The binder covered a surface made mostly of β-strands on a DUF5018 domain-containing protein from Echinicola, where acidic side chains lay among small and aliphatic ones. It was a nanobody of 113 residues, numbered here sequentially along the chain, as is the target. All structures and binding effects described were computed, and none was measured.

Target: MLLSACLQSGLEELPAFEEADITNFRFEYRWINEEGNYPQLNVQGLETLTEVDATSGTVTCVVKVPNASQDFPESIRSQVALSELVGFADISNASTIQPTDGAPVLGQLADFSQGPYEYEITAANGNKKVWILEIAGFEK

Starting nanobody: QVQLQESGGGLVQPGGSLRLSCAASGTISSLKILGWYRQAPGKERELVASINRKGYTLYAESVEGRFTISRDNVKNTLYLQMNSLKPEDTAMYYCRDFRSKSWGQGTQVTVSS

Predicted structure:
Amino acid sequence: MLLSACLQSGLEELPAFEEADITNFRFEYRWINEEGNYPQLNVQGLETLTEVDATSGTVTCVVKVPNASQDFPESIRSQVALSELVGFADISNASTIQPTDGAPVLGQLADFSQGPYEYEITAANGNKKVWILEIAGFEK
Amino acid sequence: QVQLQESGGGLVQPGGSLRLSCAASGTISSLKILGWYRQAPGKERELVASINRKGYTLYAESVEGRFTISRDNVKNTLYLQMNSLKPEDTAMYYCRDFRSKSWGQGTQVTVSS
Repeated sequence: MLLSACLQSGLEELPAFEEADITNFRFEYRWINEEGNYPQLNVQGLETLTEVDATSGTVTCVVKVPNASQDFPESIRSQVALSELVGFADISNASTIQPTDGAPVLGQLADFSQGPYEYEITAANGNKKVWILEIAGFEK
Repeated sequence: QVQLQESGGGLVQPGGSLRLSCAASGTISSLKILGWYRQAPGKERELVASINRKGYTLYAESVEGRFTISRDNVKNTLYLQMNSLKPEDTAMYYCRDFRSKSWGQGTQVTVSS
């Protein structure tokens, strides 16, 4: 439980957050099984090690595809590529993120096989910061 | 511009231990994520472990619980403590700087009775 110093003033007004940071980045592989009566979306999270440098505004990632399993068979695992991933960023509270300069849209299928990529974070108070995402390794 | 030099390989019996080191030099300000790879004869080079500057790690499932990656950010040295070694750990082990895409020349680990 974190207590904010702002709660000690007797005034119940919360300041707008000023941080415009990326704190983590992660990837999923998604595929649709169209057998049967209804399409089924399947999701496999990838293993990601990140280095976040808020001073330079960079996120460096190494991505590893997990070993095959019952829910992630080799026939599907073999198809995983950077060109067909869904990316997600963890960002500062109450901030927003947008791709810039043609970067892949987060939260939907996109191509991460090029790069580096630019994303702009807008803090709750309107501060803006450009971040660079670099995928420095992709291991299957 | 990053140069990497591995050391600490050798011949060891099954169940034994080795500690690998990798010294980095050159443009060391670029060092973010470092890792160990290995390549057994006739196989592709595979990731063993990686570590960021804060000490967060990622391991291959085959070595998790037996190997420990660590780094000294002052000396710019990467380590791999390998315990409970098995014959299938026999390989040339390489140090990797992911950002510069640099490799070391490798150090041989042989696990044999």

At the start, the binder's CDR1 lay over target Leu49, Glu51, Thr60 and Val62, with binder Lys32 forming a salt bridge to target Asp53. CDR2 followed the strand from target Glu47 to Glu51, CDR3 reached target Val62, Glu134, Ala136 and Gly137, and the framework met target Asn67 and Glu139. Each variant carried one mutation and was compared with the working design, the best up to that point.

## Serine 50 to arginine

Mutating serine 50 to arginine in CDR2 made predicted binding far weaker. The serine had only grazed target Leu49, and the variant had no reliable pose. A long, charged side chain probably could not be accommodated beside that leucine.

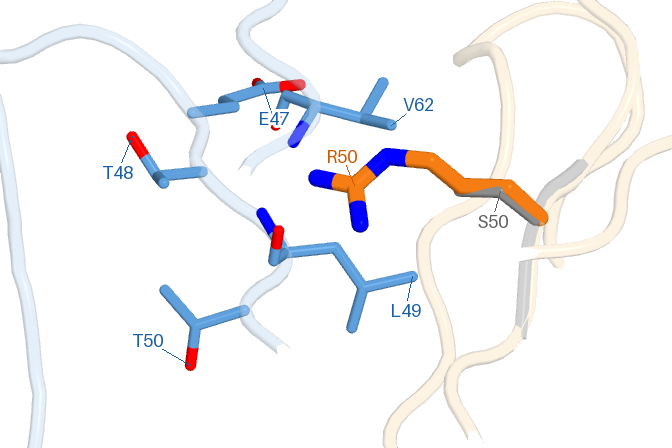
Serine 50 to arginine, laid onto the earlier pose near target Leu49 and Val62, with the old side chain gray, the new one orange and target residues blue. Dashes in these pictures mark polar contacts in a single prediction; only those that persist from model to model count as bonds in the text.

## Phenylalanine 98 to tyrosine

Predicted binding was stronger with phenylalanine 98 mutated to tyrosine in CDR3, and this became the working design. Both rings rested against target Val62, Ala136 and Gly137. The added hydroxyl made no identified hydrogen bond, so the contacts left the gain unexplained.

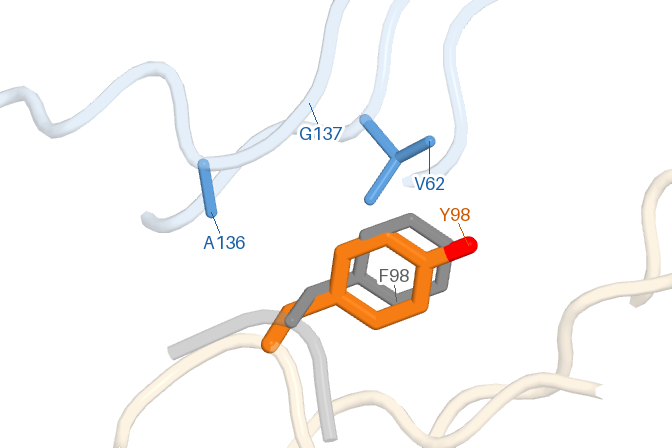
Phenylalanine 98 to tyrosine, with target Val62, Ala136 and Gly137.

## Isoleucine 33 to phenylalanine

In CDR1, isoleucine 33 to phenylalanine weakened predicted binding. The ring kept the isoleucine's contacts, from target Leu49 to Val62, and added target Cys61. Binder Lys101 gained a salt bridge to target Glu134, but binder Tyr37, Arg53 and Tyr98 each lost some packing, suggesting that the extra bulk shifted the interface.

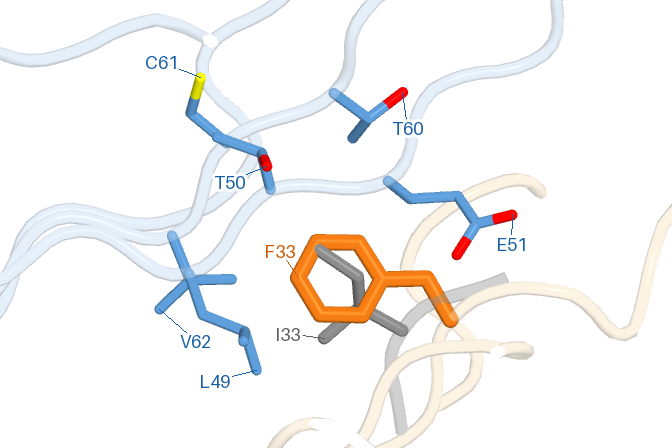
Isoleucine 33 to phenylalanine, with target Leu49, Glu51, Thr60, Cys61 and Val62.

## Serine 50 to alanine

Serine 50 to alanine gave stronger predicted binding and joined Tyr98 in the working design. The serine had brushed target Leu49 and Val62, and the alanine brushed only Leu49. Removing a hydroxyl from these nonpolar surroundings may have lowered the cost of excluding water.

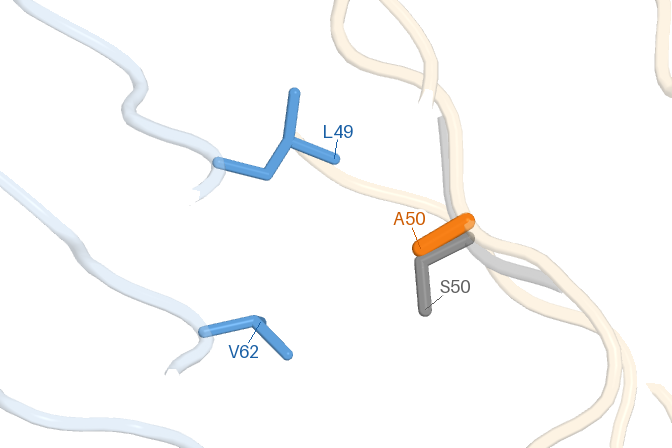
Serine 50 to alanine, with target Leu49 and Val62.

## Leucine 58 to valine

Shortening leucine 58 to valine in CDR2 left predicted binding weaker. The leucine had spanned target Glu47, Leu49 and Lys64, whereas valine reached only Leu49. The lost packing probably outweighed any relief from binder Glu61 no longer sitting near the like-charged target Glu47.

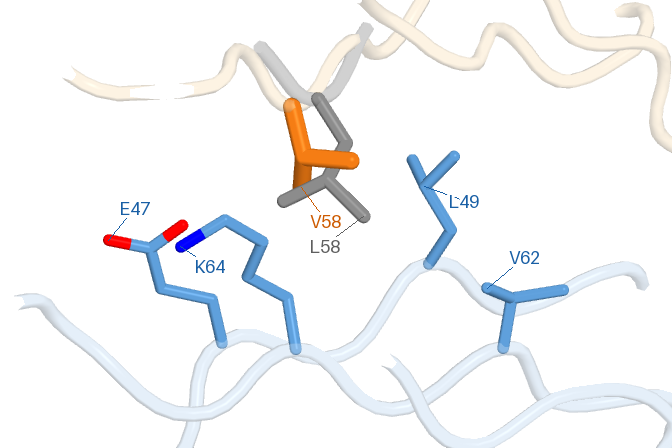
Leucine 58 to valine, with target Glu47, Leu49 and Lys64.

## Tyrosine 98 to arginine

With tyrosine 98 mutated to arginine, predicted binding was much weaker. The ring had covered target Val62 and Ala136, while the variant could not be placed with confidence. Despite the nearby target Glu134, this nonpolar patch seemed a poor home for a charge.

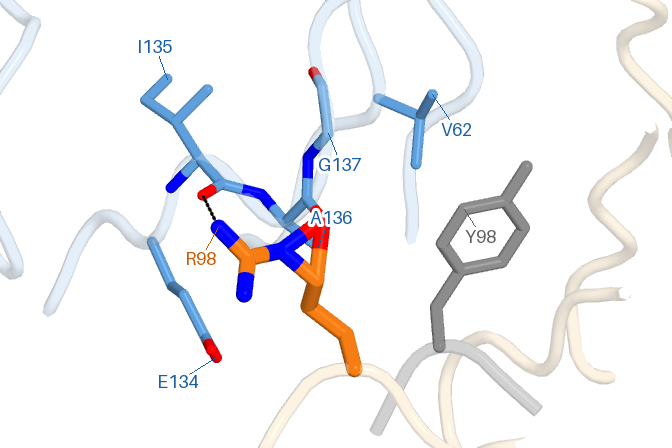
Tyrosine 98 to arginine, with target Val62, Glu134 and Ala136.

## Isoleucine 33 to lysine

Isoleucine 33 to lysine also weakened predicted binding sharply. The isoleucine had nestled among target Leu49, Glu51, Thr60 and Val62, and no dependable pose emerged for lysine. Burying an amino group there probably cost more than attraction to target Glu51 could repay.

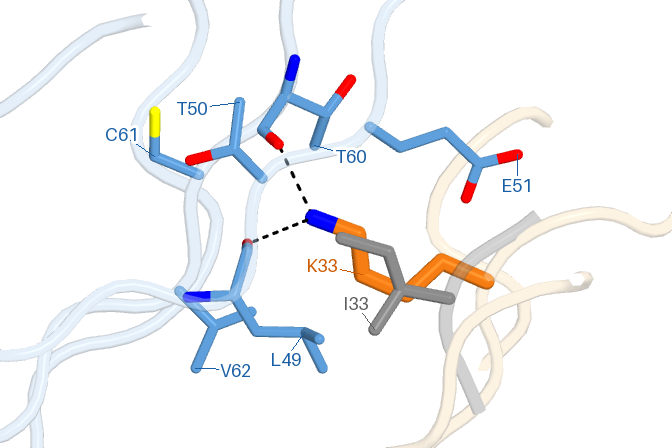
Isoleucine 33 to lysine, with target Leu49, Glu51, Thr60 and Val62.

## Tyrosine 56 to isoleucine

Predicted binding was about the same after mutating tyrosine 56 to isoleucine in CDR2. Isoleucine packed against target Leu49, which the tyrosine had hardly reached, but the closer contact brought no evident benefit and was not kept.

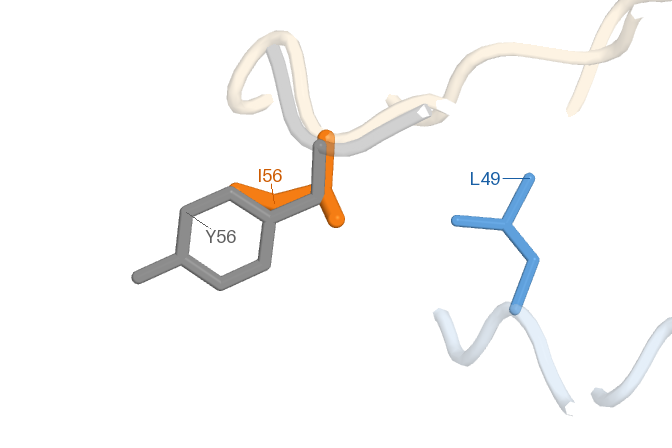
Tyrosine 56 to isoleucine, with target Leu49.

## Isoleucine 51 to tryptophan

The CDR2 mutation isoleucine 51 to tryptophan produced weaker predicted binding. Both residues only skimmed target Leu49, so the effect was probably indirect. Binder Arg53 traded its hydrogen bond with target Glu51 for one to the backbone of target Val52. Binder Leu58 moved from target Glu47 toward Val62, and binder Tyr37 lost packing on target Glu139. A new salt bridge from binder Arg99 to target Asp53 apparently did not compensate.

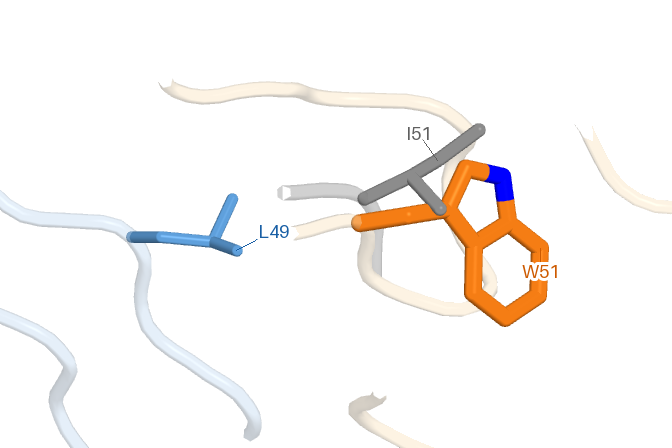
Isoleucine 51 to tryptophan, with target Leu49.

## Tyrosine 98 to leucine

Tyrosine 98 to leucine left predicted binding essentially unchanged, and tyrosine stayed. Leucine held on to target Val62 but lost Ala136, while binder Arg99 picked up target Thr60. An aromatic ring therefore seemed optional, provided something hydrophobic covered the valine.

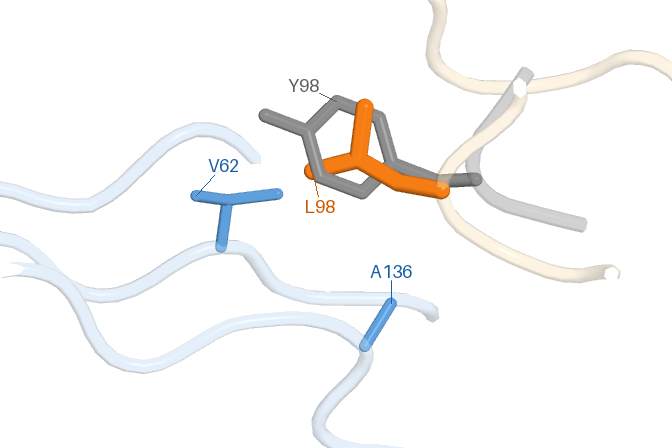
Tyrosine 98 to leucine, with target Val62 and Ala136.

## Isoleucine 33 to serine

Predicted binding weakened when isoleucine 33 was mutated to serine. The serine hydrogen-bonded to target Glu51 but gave up the packing on target Leu49, Thr60 and Val62. Binder Leu58 reached target Val62 and binder Lys101 paired with target Glu134, yet these gains seemed worth less than a well-filled nonpolar site.

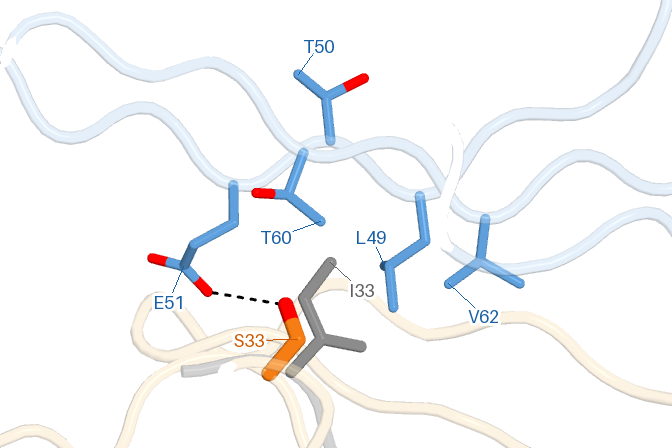
Isoleucine 33 to serine, with target Leu49, Glu51, Thr60 and Val62.

## Asparagine 52 to serine

Asparagine 52 to serine, in CDR2, made predicted binding much weaker. Both residues packed against target Leu49, but only asparagine hydrogen-bonded to the backbone of target Thr50. Serine was probably too short to anchor the loop to that strand.

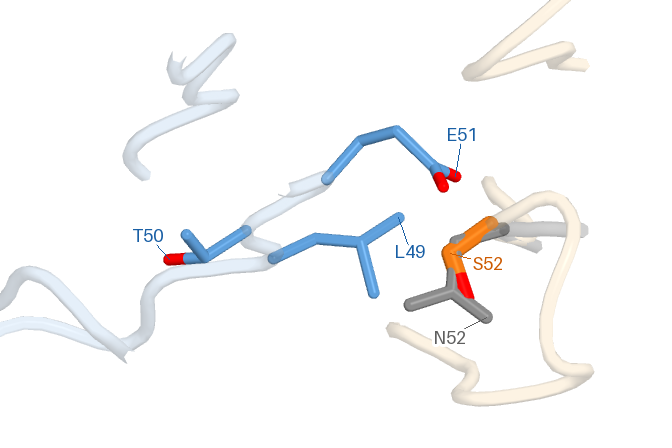
Asparagine 52 to serine, with target Leu49 and Thr50.

## Leucine 58 to lysine

Far weaker predicted binding followed the mutation of leucine 58 to lysine. Leucine had lain across target Glu47, Leu49 and Lys64, and the variant's pose was uncertain. Although lysine might have paired with the glutamate, it would also have brought charge close to the target's own lysine and leucine.

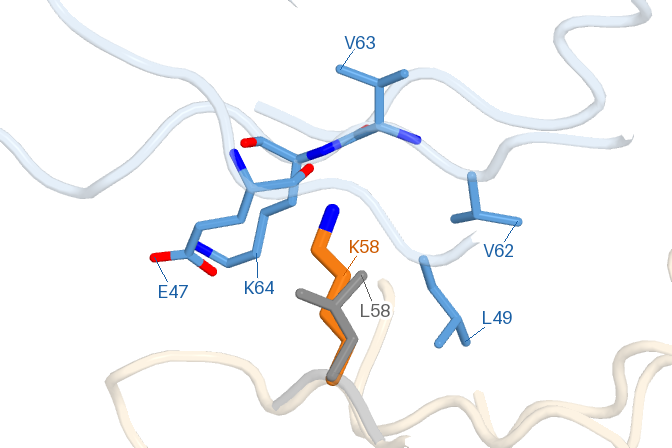
Leucine 58 to lysine, laid onto the earlier pose near target Glu47, Leu49 and Lys64.

## Arginine 53 to lysine

Mutating arginine 53 to lysine in CDR2 made no appreciable difference to predicted binding, so arginine remained. Each residue packed against target Glu51 and hydrogen-bonded to it through the binder's backbone, an interaction that did not need the guanidinium group.

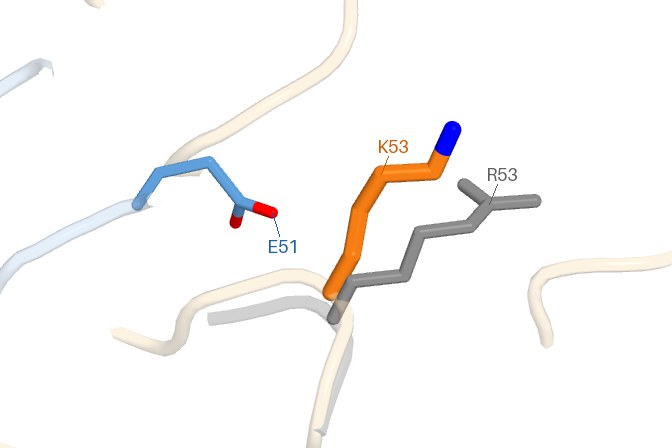
Arginine 53 to lysine, with target Glu51.

## Isoleucine 33 to tyrosine

For isoleucine 33 to tyrosine, predicted binding was far weaker. Isoleucine's fit among target Leu49, Glu51, Thr60 and Val62 gave way to an unreliable pose. Tyrosine probably combined the crowding suspected for phenylalanine with a hydroxyl that was hard to bury.

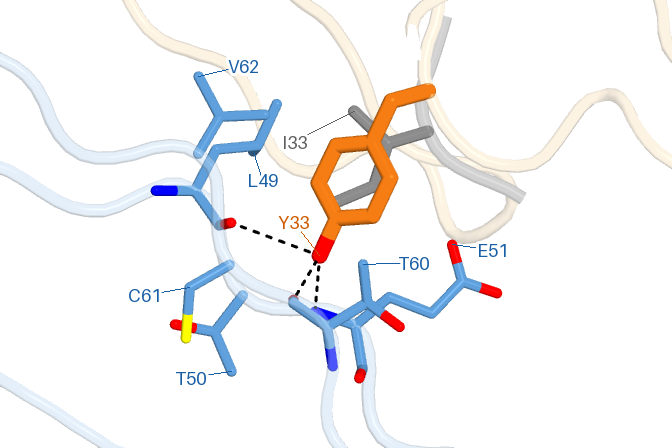
Isoleucine 33 to tyrosine, with target Leu49, Glu51, Thr60 and Val62.

## Tyrosine 56 to serine

Tyrosine 56 to serine strengthened predicted binding and was carried forward with Ala50 and Tyr98. Like the tyrosine, serine made only glancing contact with target Leu49, so the contacts offered no explanation. A small polar residue may simply have suited this peripheral position.

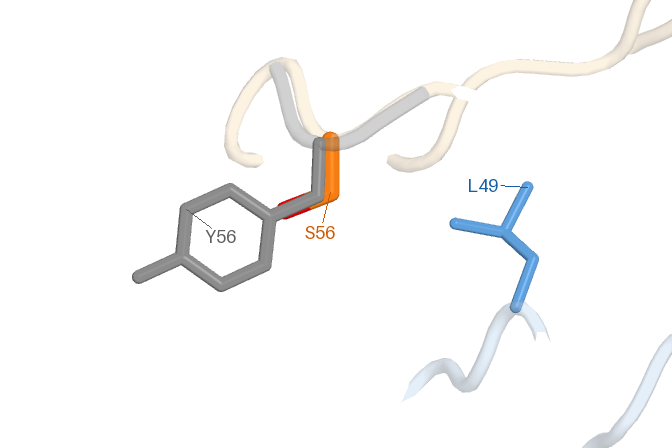
Tyrosine 56 to serine, with target Leu49.

## Leucine 58 to tyrosine

Predicted binding became much weaker with leucine 58 mutated to tyrosine. Leucine had fitted against target Glu47, Leu49 and Lys64, but the variant yielded no trustworthy pose. The rigid ring may have been too large for that space.

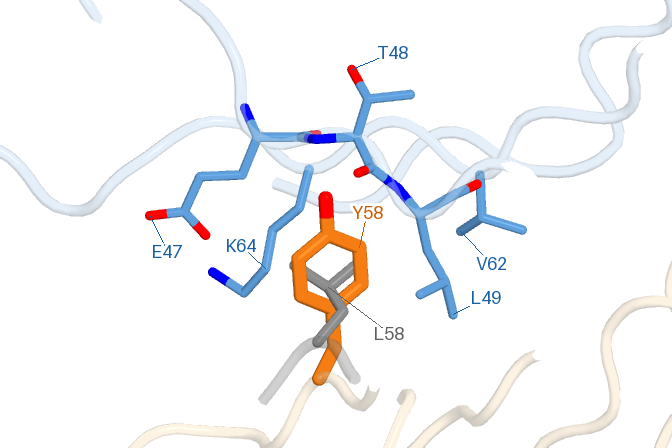
Leucine 58 to tyrosine, with target Glu47, Leu49 and Lys64.

## Asparagine 52 to serine, with Ser56

Repeated on the working design containing Ser56, asparagine 52 to serine gave weaker predicted binding, though by less than before. Contact with target Leu49 again survived while the hydrogen bond to the target Thr50 backbone disappeared, supporting a role for that bond.

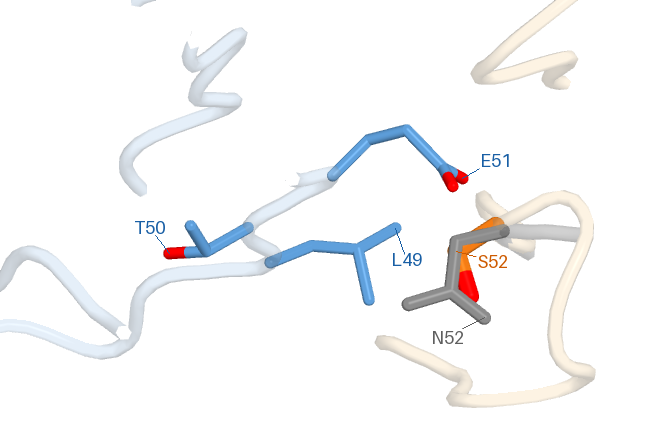
Asparagine 52 to serine, with target Leu49, Thr50 and Glu51.

## The resulting design and the target's preferences

The best design combined serine 50 to alanine, tyrosine 56 to serine and phenylalanine 98 to tyrosine. Its predicted binding was far stronger than at the start, and its interface was modelled with confidence.

Final nanobody: QVQLQESGGGLVQPGGSLRLSCAASGTISSLKILGWYRQAPGKERELVAAINRKGSTLYAESVEGRFTISRDNVKNTLYLQMNSLKPEDTAMYYCRDYRSKSWGQGTQVTVSS

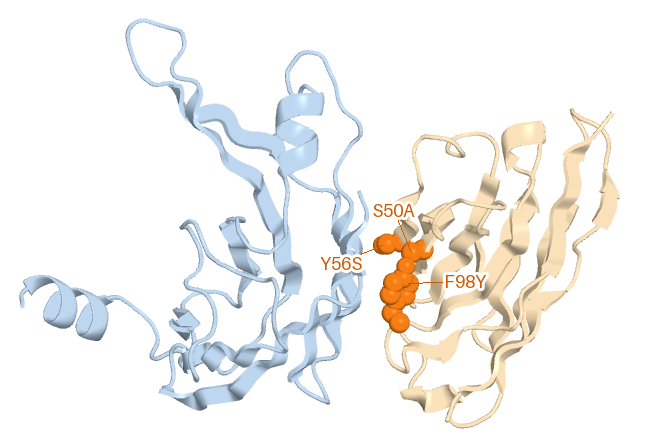
The whole final complex, with the target pale blue, the binder pale orange and the side chains that differ from the start as orange spheres.

The predictions favored close, nonpolar coverage of target Leu49 and Val62. On the binder, that meant isoleucine at 33, leucine at 58, a small alanine at 50, and tyrosine or leucine at 98. They also favored Asn52 for its hydrogen bond to the target Thr50 backbone, isoleucine over tryptophan at 51, and serine at 56. Arginine and lysine served about equally at 53.

Around this core, the final model paired binder Lys32 with target Asp53, binder Tyr37 and Leu47 with target Glu139, and binder Glu61 with target Lys64 and Asn67, though none of those positions was varied.

Despite the target's many acidic residues, the predictions argued strongly against positive charge at binder positions 33, 50, 58 and 98. They also disfavored aromatic rings at 33 and 58, and shorter side chains at 33, 52 and 58.